Fitting a nanobody to a polar site on an Aeromonas CBS domain protein

A polar protein surface already has a good partner in water, and a binder must repay the hydrogen bonds it displaces. This site on a CBS domain containing protein from Aeromonas posed that problem, with charged and polar groups spread over helices and loops among a few hydrophobic side chains.

The target sequence was: MLTVRHHMLHQFPLLEVDTPLSLALDALRQSGLGGLPVVNGGRQLIGFLSERDCLPTLLSASYHRDVRTRVGDLMSQEPLAVEGKESLLALAERMTASAPRLYPVVEGGIVIGVIGRRQVMDALHHLLKACQPTRD

The starting nanobody was: EVQLVESGGGLVKPGGSLRLSCAASGFTLSNKHMAWFRQAPGKEREFVSKIIGSGTIYYADSVKGRFTISRDNAKNSLYLQMNSLRAEDTAVYYCARLRSPNSPEGSIWGQGTLVTVSS

Predicted structure:
């Protein structure tokens, strides 16, 4: 099955709007992901926080004596998401140089995974190798 | 369906004041990242002020102390009070809904309103 659900990452931290920036940065670093979904109490997708979104504010926060920045202050609102049932090839075709590098995967608005260019490339590479002719 | 419409621009003498308004339709602007940008002729569009979803407000250094951003959720409108205007404030001013406060990508823009500061 060449669908997003079958190739998405299942293990990743989730953020909430009230998560302090320092903890969100720790989660980004530890996950190795360039961004993380922001959810409410029902795991419904409400935002997305990327490393790119954090850097200007992190620099600004280093000048202040009292840093109270939360995920909700920085997160992208209305993030681009993909459905688990969506074709992986269709997603690959949308991954232009200007497109997001990582997408939250949803089912009925509920975050079930994340998928990025790396996962798509890995899946296509394995498919290519499986189709190579065998030699006797 | 989603629109931002700016108004309140005009000609004003140095030291004068103007209030810009931005009416939002097709969405509720409460808890959204909202901003004002401006673009002078021959220059790149530059940040003026933003109010992010939590209500925290930021200003460009060039306008701090002179400009005040606010919003009225009941009227679904964003405002920019501009005081002590200078010739360098002359620009087309744009209202924006930012998808992300630190990236202009994916933002929704109004058509702009012209502010001219001239003696």
């Amino acid at each position: 099955m060449l669908t997003v659900r079958h190739h998405m990452l299942h293990q990743f931290p989730l953020l909430e709007v009230d998560t302090p920036l320092s903890l969100a940065l720790d989660a980004l670093r530890q996950s190795g992901l360039g961004g993380l979904p922001v959810v409410n109490g029902g795991r419904q997708l409400i935002g997305f926080l990327s490393e790119r979104d954090c850097l200007p504010t992190l620099l600004s926060a280093s000048y202040h004596r009292d840093v109270r920045t939360r995920v909700g202050d920085l997160m992208s609102q209305e993030p681009l998401a993909v459905e688990g049932k969506e074709s992986l090839l269709a997603l690959a075709e949308r991954m232009t140089a200007s497109a997001p590098r990582l997408y939250p995967v949803v089912e009925g608005g509920i975050v079930i995974g994340v998928i990025g260019r790396r996962q798509v490339m890995d899946a296509l590479h394995h498919l290519l190798k499986a189709c190579q002719p065998t030699r006797d | 369906e989603v629109q931002l419409v700016e108004s309140g621009g005009g000609l004003v003498k140095p030291g004068g004041s103007l209030r810009l308004s931005c009416a939002a339709s097709g969405f509720t602007l409460s808890n959204k990242h909202m901003a004002w940008f401006r673009q002078a002729p021959g220059k790149e569009r530059e940040f003026v002020s933003k109010i992010i979803g939590s209500g925290t407000i930021y200003y460009a250094d060039s306008v701090k102390g002179r400009f005040t951003i606010s919003r009225d959720n009941a009227k679904n409108s964003l405002y920019l009070q501009m005081n002590s205007l200078r010739a360098e404030d002359t620009a087309v001013y744009y209202c924006a809904r930012l998808r992300s406060p630190n990236s202009p990508e994916g933002s929704i823009w109004g058509q702009g309103t012209l502010v001219t500061v001239s003696s």

All structures and binding outcomes here were computed, and none was measured. Residues are numbered sequentially along each chain, not by an antibody convention. Each round altered the best nanobody so far, called the template, and was judged against it.

Round 1 considered R to G at position 97, which tended to worsen predicted binding. In CDR3, the third binding loop, R97 had formed a salt bridge with target E78, whereas glycine made no lasting contact. Losing the charge pair probably contributed, although glycine may also have loosened the base of the loop. The template kept its arginine.

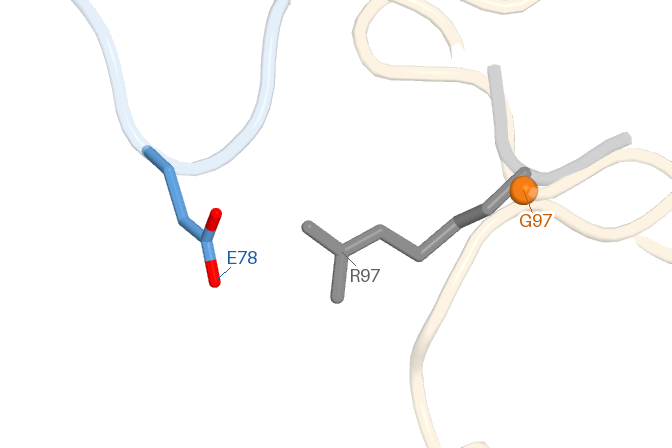
R to G at position 97 is shown near target E78, with the old side chain gray, the new residue orange and the target blue. Here and below, any dashes link polar atoms that lie close in one sampled model; the text goes by what most predictions agree on, which may be fewer bonds.

With H to L at position 33 and R to I at position 99 in place for round 2, predicted binding fell sharply. H33 in CDR1 had hydrogen bonded to the backbone of target M75, and it both rested against target Q77 and bonded to it through its own backbone. R99 in CDR3 had shared a backbone-to-backbone hydrogen bond with that glutamine. The variant could not be placed reliably, and this round alone could not divide the blame.

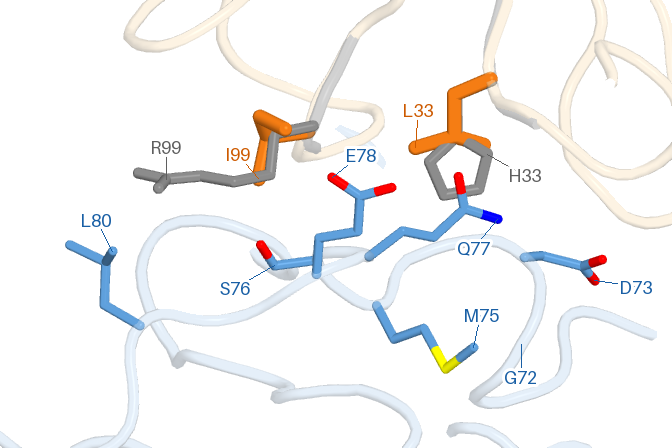
H to L at position 33 and R to I at position 99 are overlaid on the earlier pose near target M75, Q77 and E78.

Per the model, R to K at position 99 in round 3 moved binding neither up nor down. Lysine kept the main-chain bond to target Q77, as expected for a contact that uses no side-chain atoms. The template was unchanged.

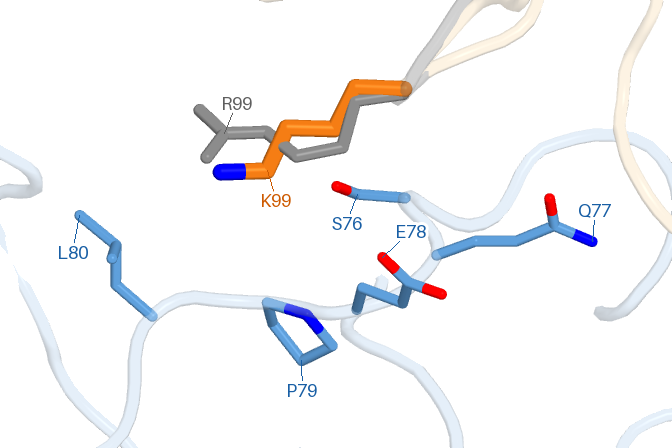
R to K at position 99 is shown near target S76, Q77 and E78.

For round 4, K to Y at position 32, the prediction was weaker binding. K32 in CDR1 had only grazed target Q77 and E78, yet the tyrosine variant had no dependable placement. Such light contacts did not explain the loss.

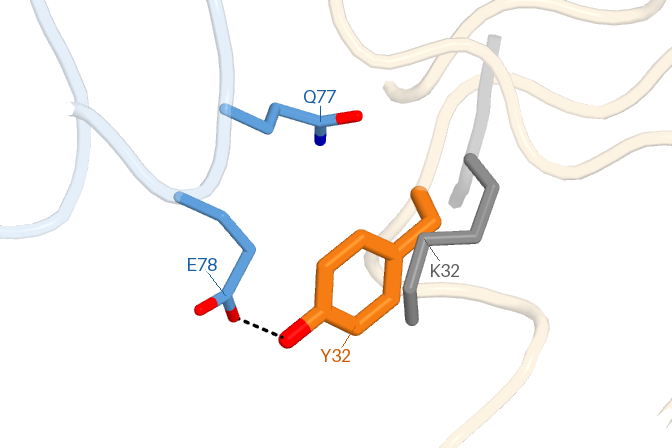
K to Y at position 32 is shown near target Q77 and E78.

Round 5 considered H to N at position 33, which tended to reduce modelled binding. Asparagine merely brushed target M75 and Q77, without the hydrogen bonds and packing of histidine. Polarity alone seemed insufficient, perhaps because the ring supplied the necessary reach and shape.

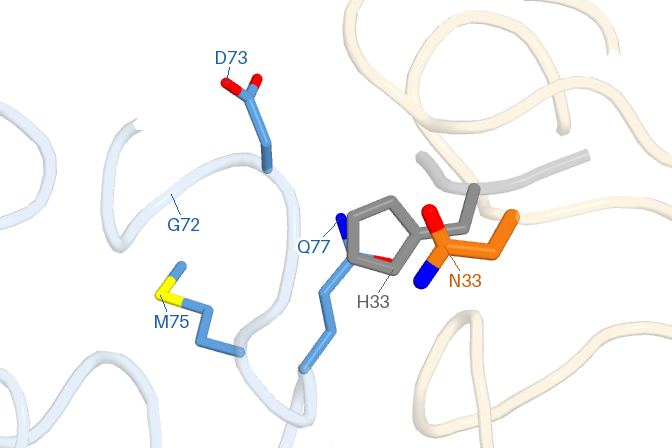
H to N at position 33 is shown near target M75 and Q77.

With P to Q at position 101 in round 6, computed binding dropped steeply. P101 in CDR3 had lain against target L74, one of the site's few hydrophobic residues, and no convincing complex emerged with glutamine. The longer polar side chain may have been hard to accommodate. The starting nanobody remained the template.

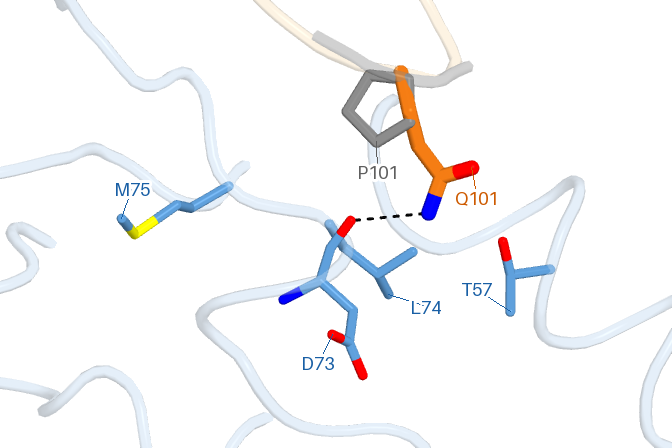
P to Q at position 101 is shown near target T57, D73 and L74.

Per the model, S to R at position 103 in round 7 moved binding upward. This CDR3 serine had made no persistent contact, but arginine formed a salt bridge with target D53 and lay against target R52. Its length apparently brought a positive charge within reach of the carboxylate, outweighing any repulsion between the arginines. This variant became the template.

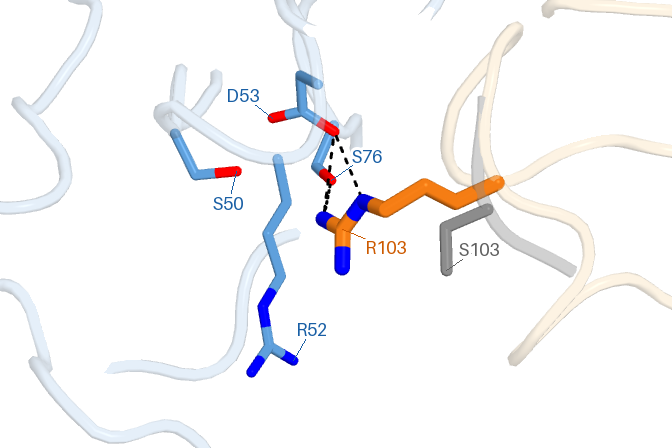
S to R at position 103 is shown near target R52 and D53.

For round 8, R to S at position 99, the prediction was essentially no difference. Serine preserved the main-chain bond to target Q77, hydrogen bonded to target S76 and packed against target E78. These additions brought no evident net gain, so R99 stayed.

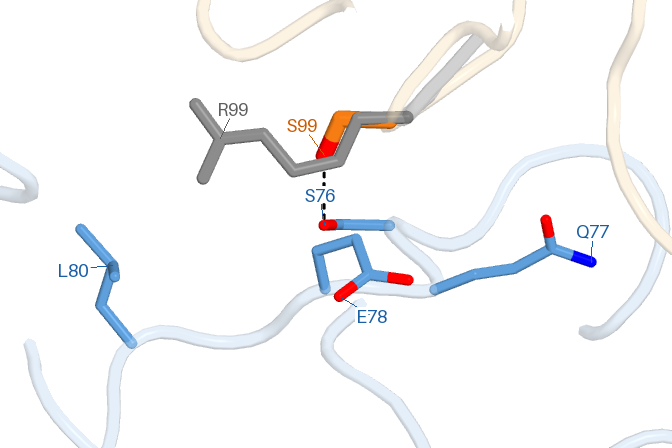
R to S at position 99 is shown near target S76, Q77 and E78.

Round 9 considered H to V at position 33 with L to S at position 98, which greatly worsened predicted binding. L98 in CDR3 had scarcely met target Q77, while H33 had bonded to target M75 and Q77. The variant had no reliable bound arrangement. Losing histidine was a plausible cause, but a structural role for the leucine could not be excluded.

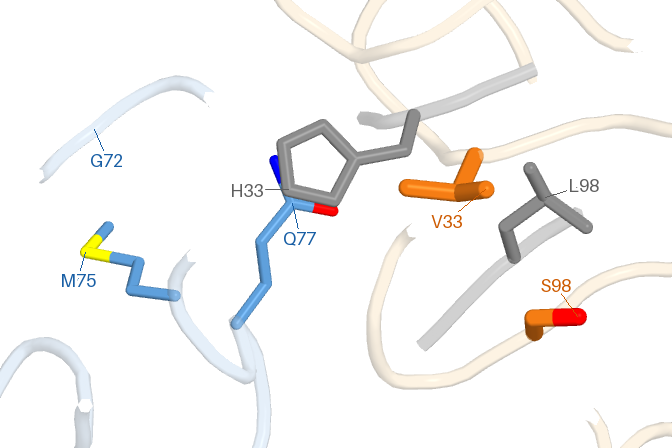
H to V at position 33 and L to S at position 98 are shown near target M75 and Q77.

With K to F at position 32 in round 10, modelled binding fell. Phenylalanine pressed against target E78, which lysine had only skimmed. Both aromatic replacements had now fared worse, suggesting that a flexible, positive side chain better suited this acidic neighbor.

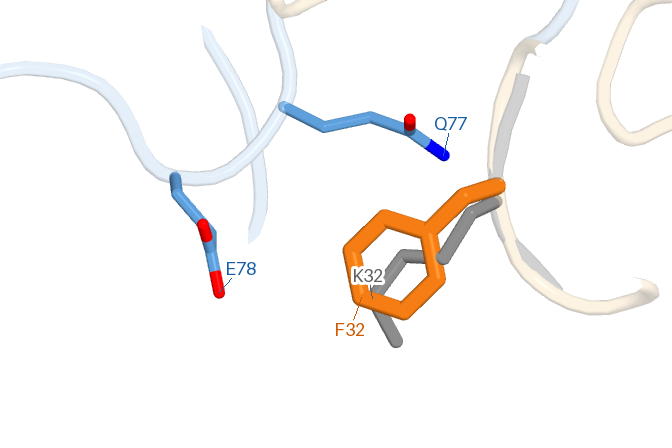
K to F at position 32 is shown near target Q77 and E78.

Per the model, H to L at position 33, made alone in round 11, moved binding far downward. A leucine side chain could not replace the hydrogen bond to the backbone of target M75, and the variant's placement was uncertain. This substitution could therefore have accounted for the loss in round 2, although the template had since changed.

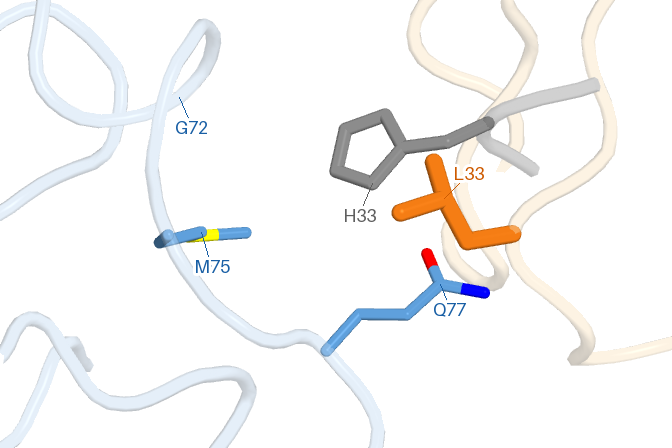
H to L at position 33 is shown near target G72, M75 and Q77.

For round 12, G to F at position 53, the prediction was stronger binding. This CDR2 glycine had hardly reached target Q77, whereas phenylalanine settled against target V17 and G72. A valine beside a glycine offers a nonpolar surface with room for a ring, which probably explained the gain. F53 joined R103 in the template.

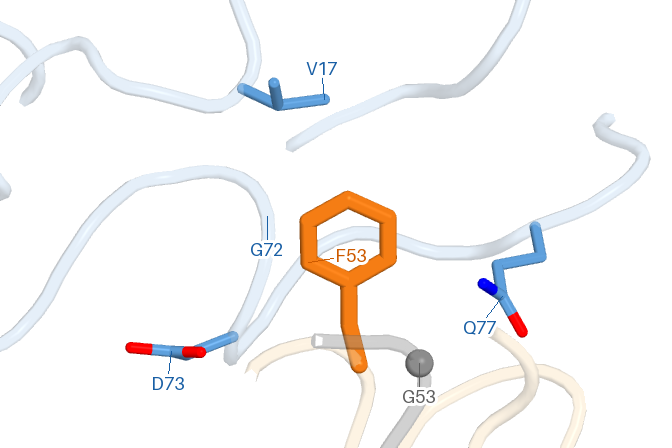
G to F at position 53 is shown near target V17 and G72.

Round 13 considered P to S at position 101, which tended to leave predicted binding alone. Serine traded packing on target L74 for a hydrogen bond to the backbone of target D73. The backbone of binder S54 also gained a bond to that aspartate, while binder S100 lost its packing on target S76. The changes apparently balanced, and the contrast with glutamine suggested that small size mattered. P101 was retained.

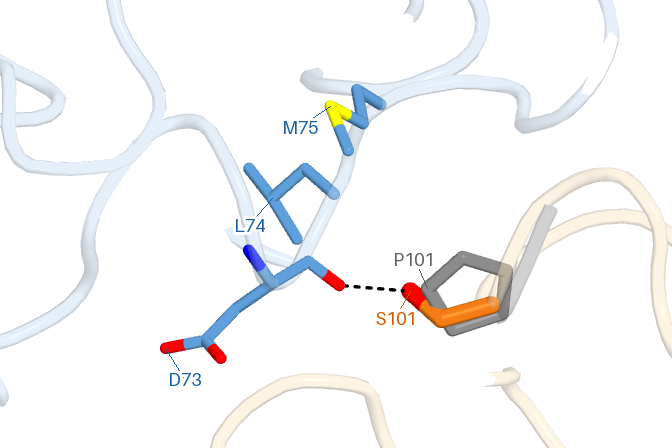
P to S at position 101 is shown near target D73 and L74.

With R to N at position 99 and S to A at position 100 in round 14, computed binding rose. In this template R99 had packed on target S76 and bonded to the main chain of target Q77. Asparagine kept both contacts, packed on target E78 and added hydrogen bonds to the backbones of target Q77 and E78. Alanine still touched target S76 but gave up the serine's bond to target D53.

Elsewhere, binder S54 gained a backbone bond to target D73, and binder R97 lost its salt bridge with target E78. The short amide may have suited the target loop's exposed backbone, but neither substitution was tested alone. Both entered the template.

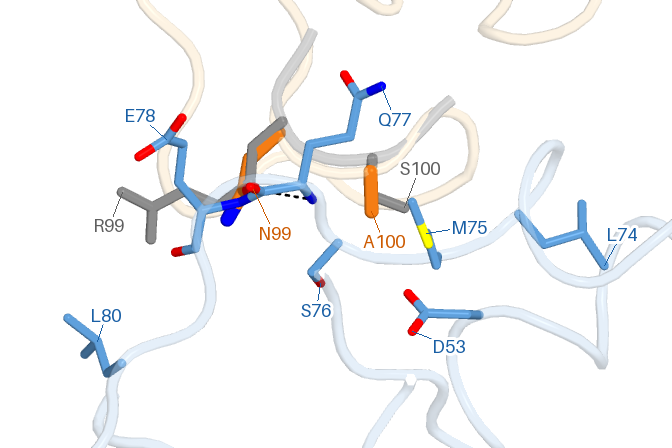
R to N at position 99 and S to A at position 100 are shown near target D53, S76, Q77 and E78.

Per the model, I to N at position 52 in round 15 moved binding sharply downward. I52 in CDR2 had packed against target D73, and asparagine kept that contact while adding a bond to the aspartate's backbone. The contacts did not explain the loss, though stripping water from an amide may have been costly. I52 stayed.

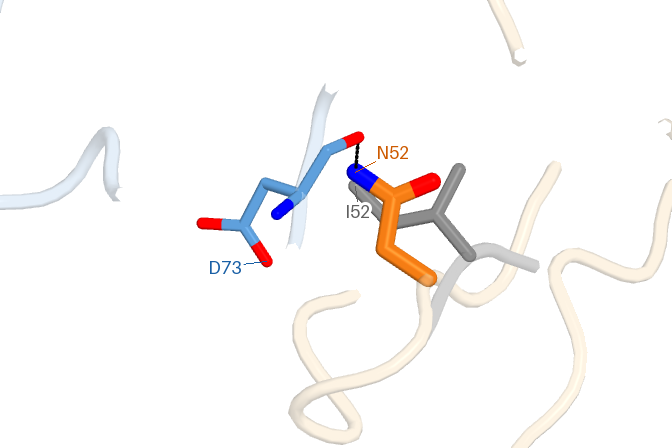
I to N at position 52 is shown near target D73.

The best design overall came from round 14 and carried F53, N99, A100 and R103: EVQLVESGGGLVKPGGSLRLSCAASGFTLSNKHMAWFRQAPGKEREFVSKIIFSGTIYYADSVKGRFTISRDNAKNSLYLQMNSLRAEDTAVYYCARLNAPNRPEGSIWGQGTLVTVSS

Its predicted binding was far better than that of the starting nanobody, with moderate confidence in the modelled interface.

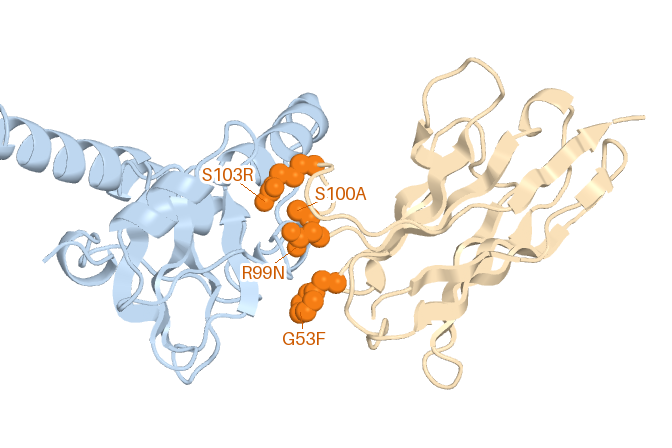
The final complex is shown with the target pale blue, the binder pale orange and the substituted side chains as orange spheres.

The predictions favored a binder that hydrogen bonded along the target loop from M75 to E78, using histidine at position 33 and the backbones of positions 31 and 99. Position 99 tolerated several polar side chains and did best as asparagine paired with A100. In CDR2, the predictions favored nonpolar packing, with I52 on target D73 and an aromatic ring at position 53 over target V17 and G72. In CDR3, they favored a compact residue at position 101 and arginine at 103 facing target D53. Binder N102 against target D53, P56 and T57, and binder E105 paired with target R52, completed the interface but were never varied.

The changes to avoid, by these predictions, were replacing H33 or introducing an aromatic residue at position 32, asparagine at 52, glycine at 97 or glutamine at 101. On this polar site, an extra hydrogen bond did not by itself ensure better predicted binding.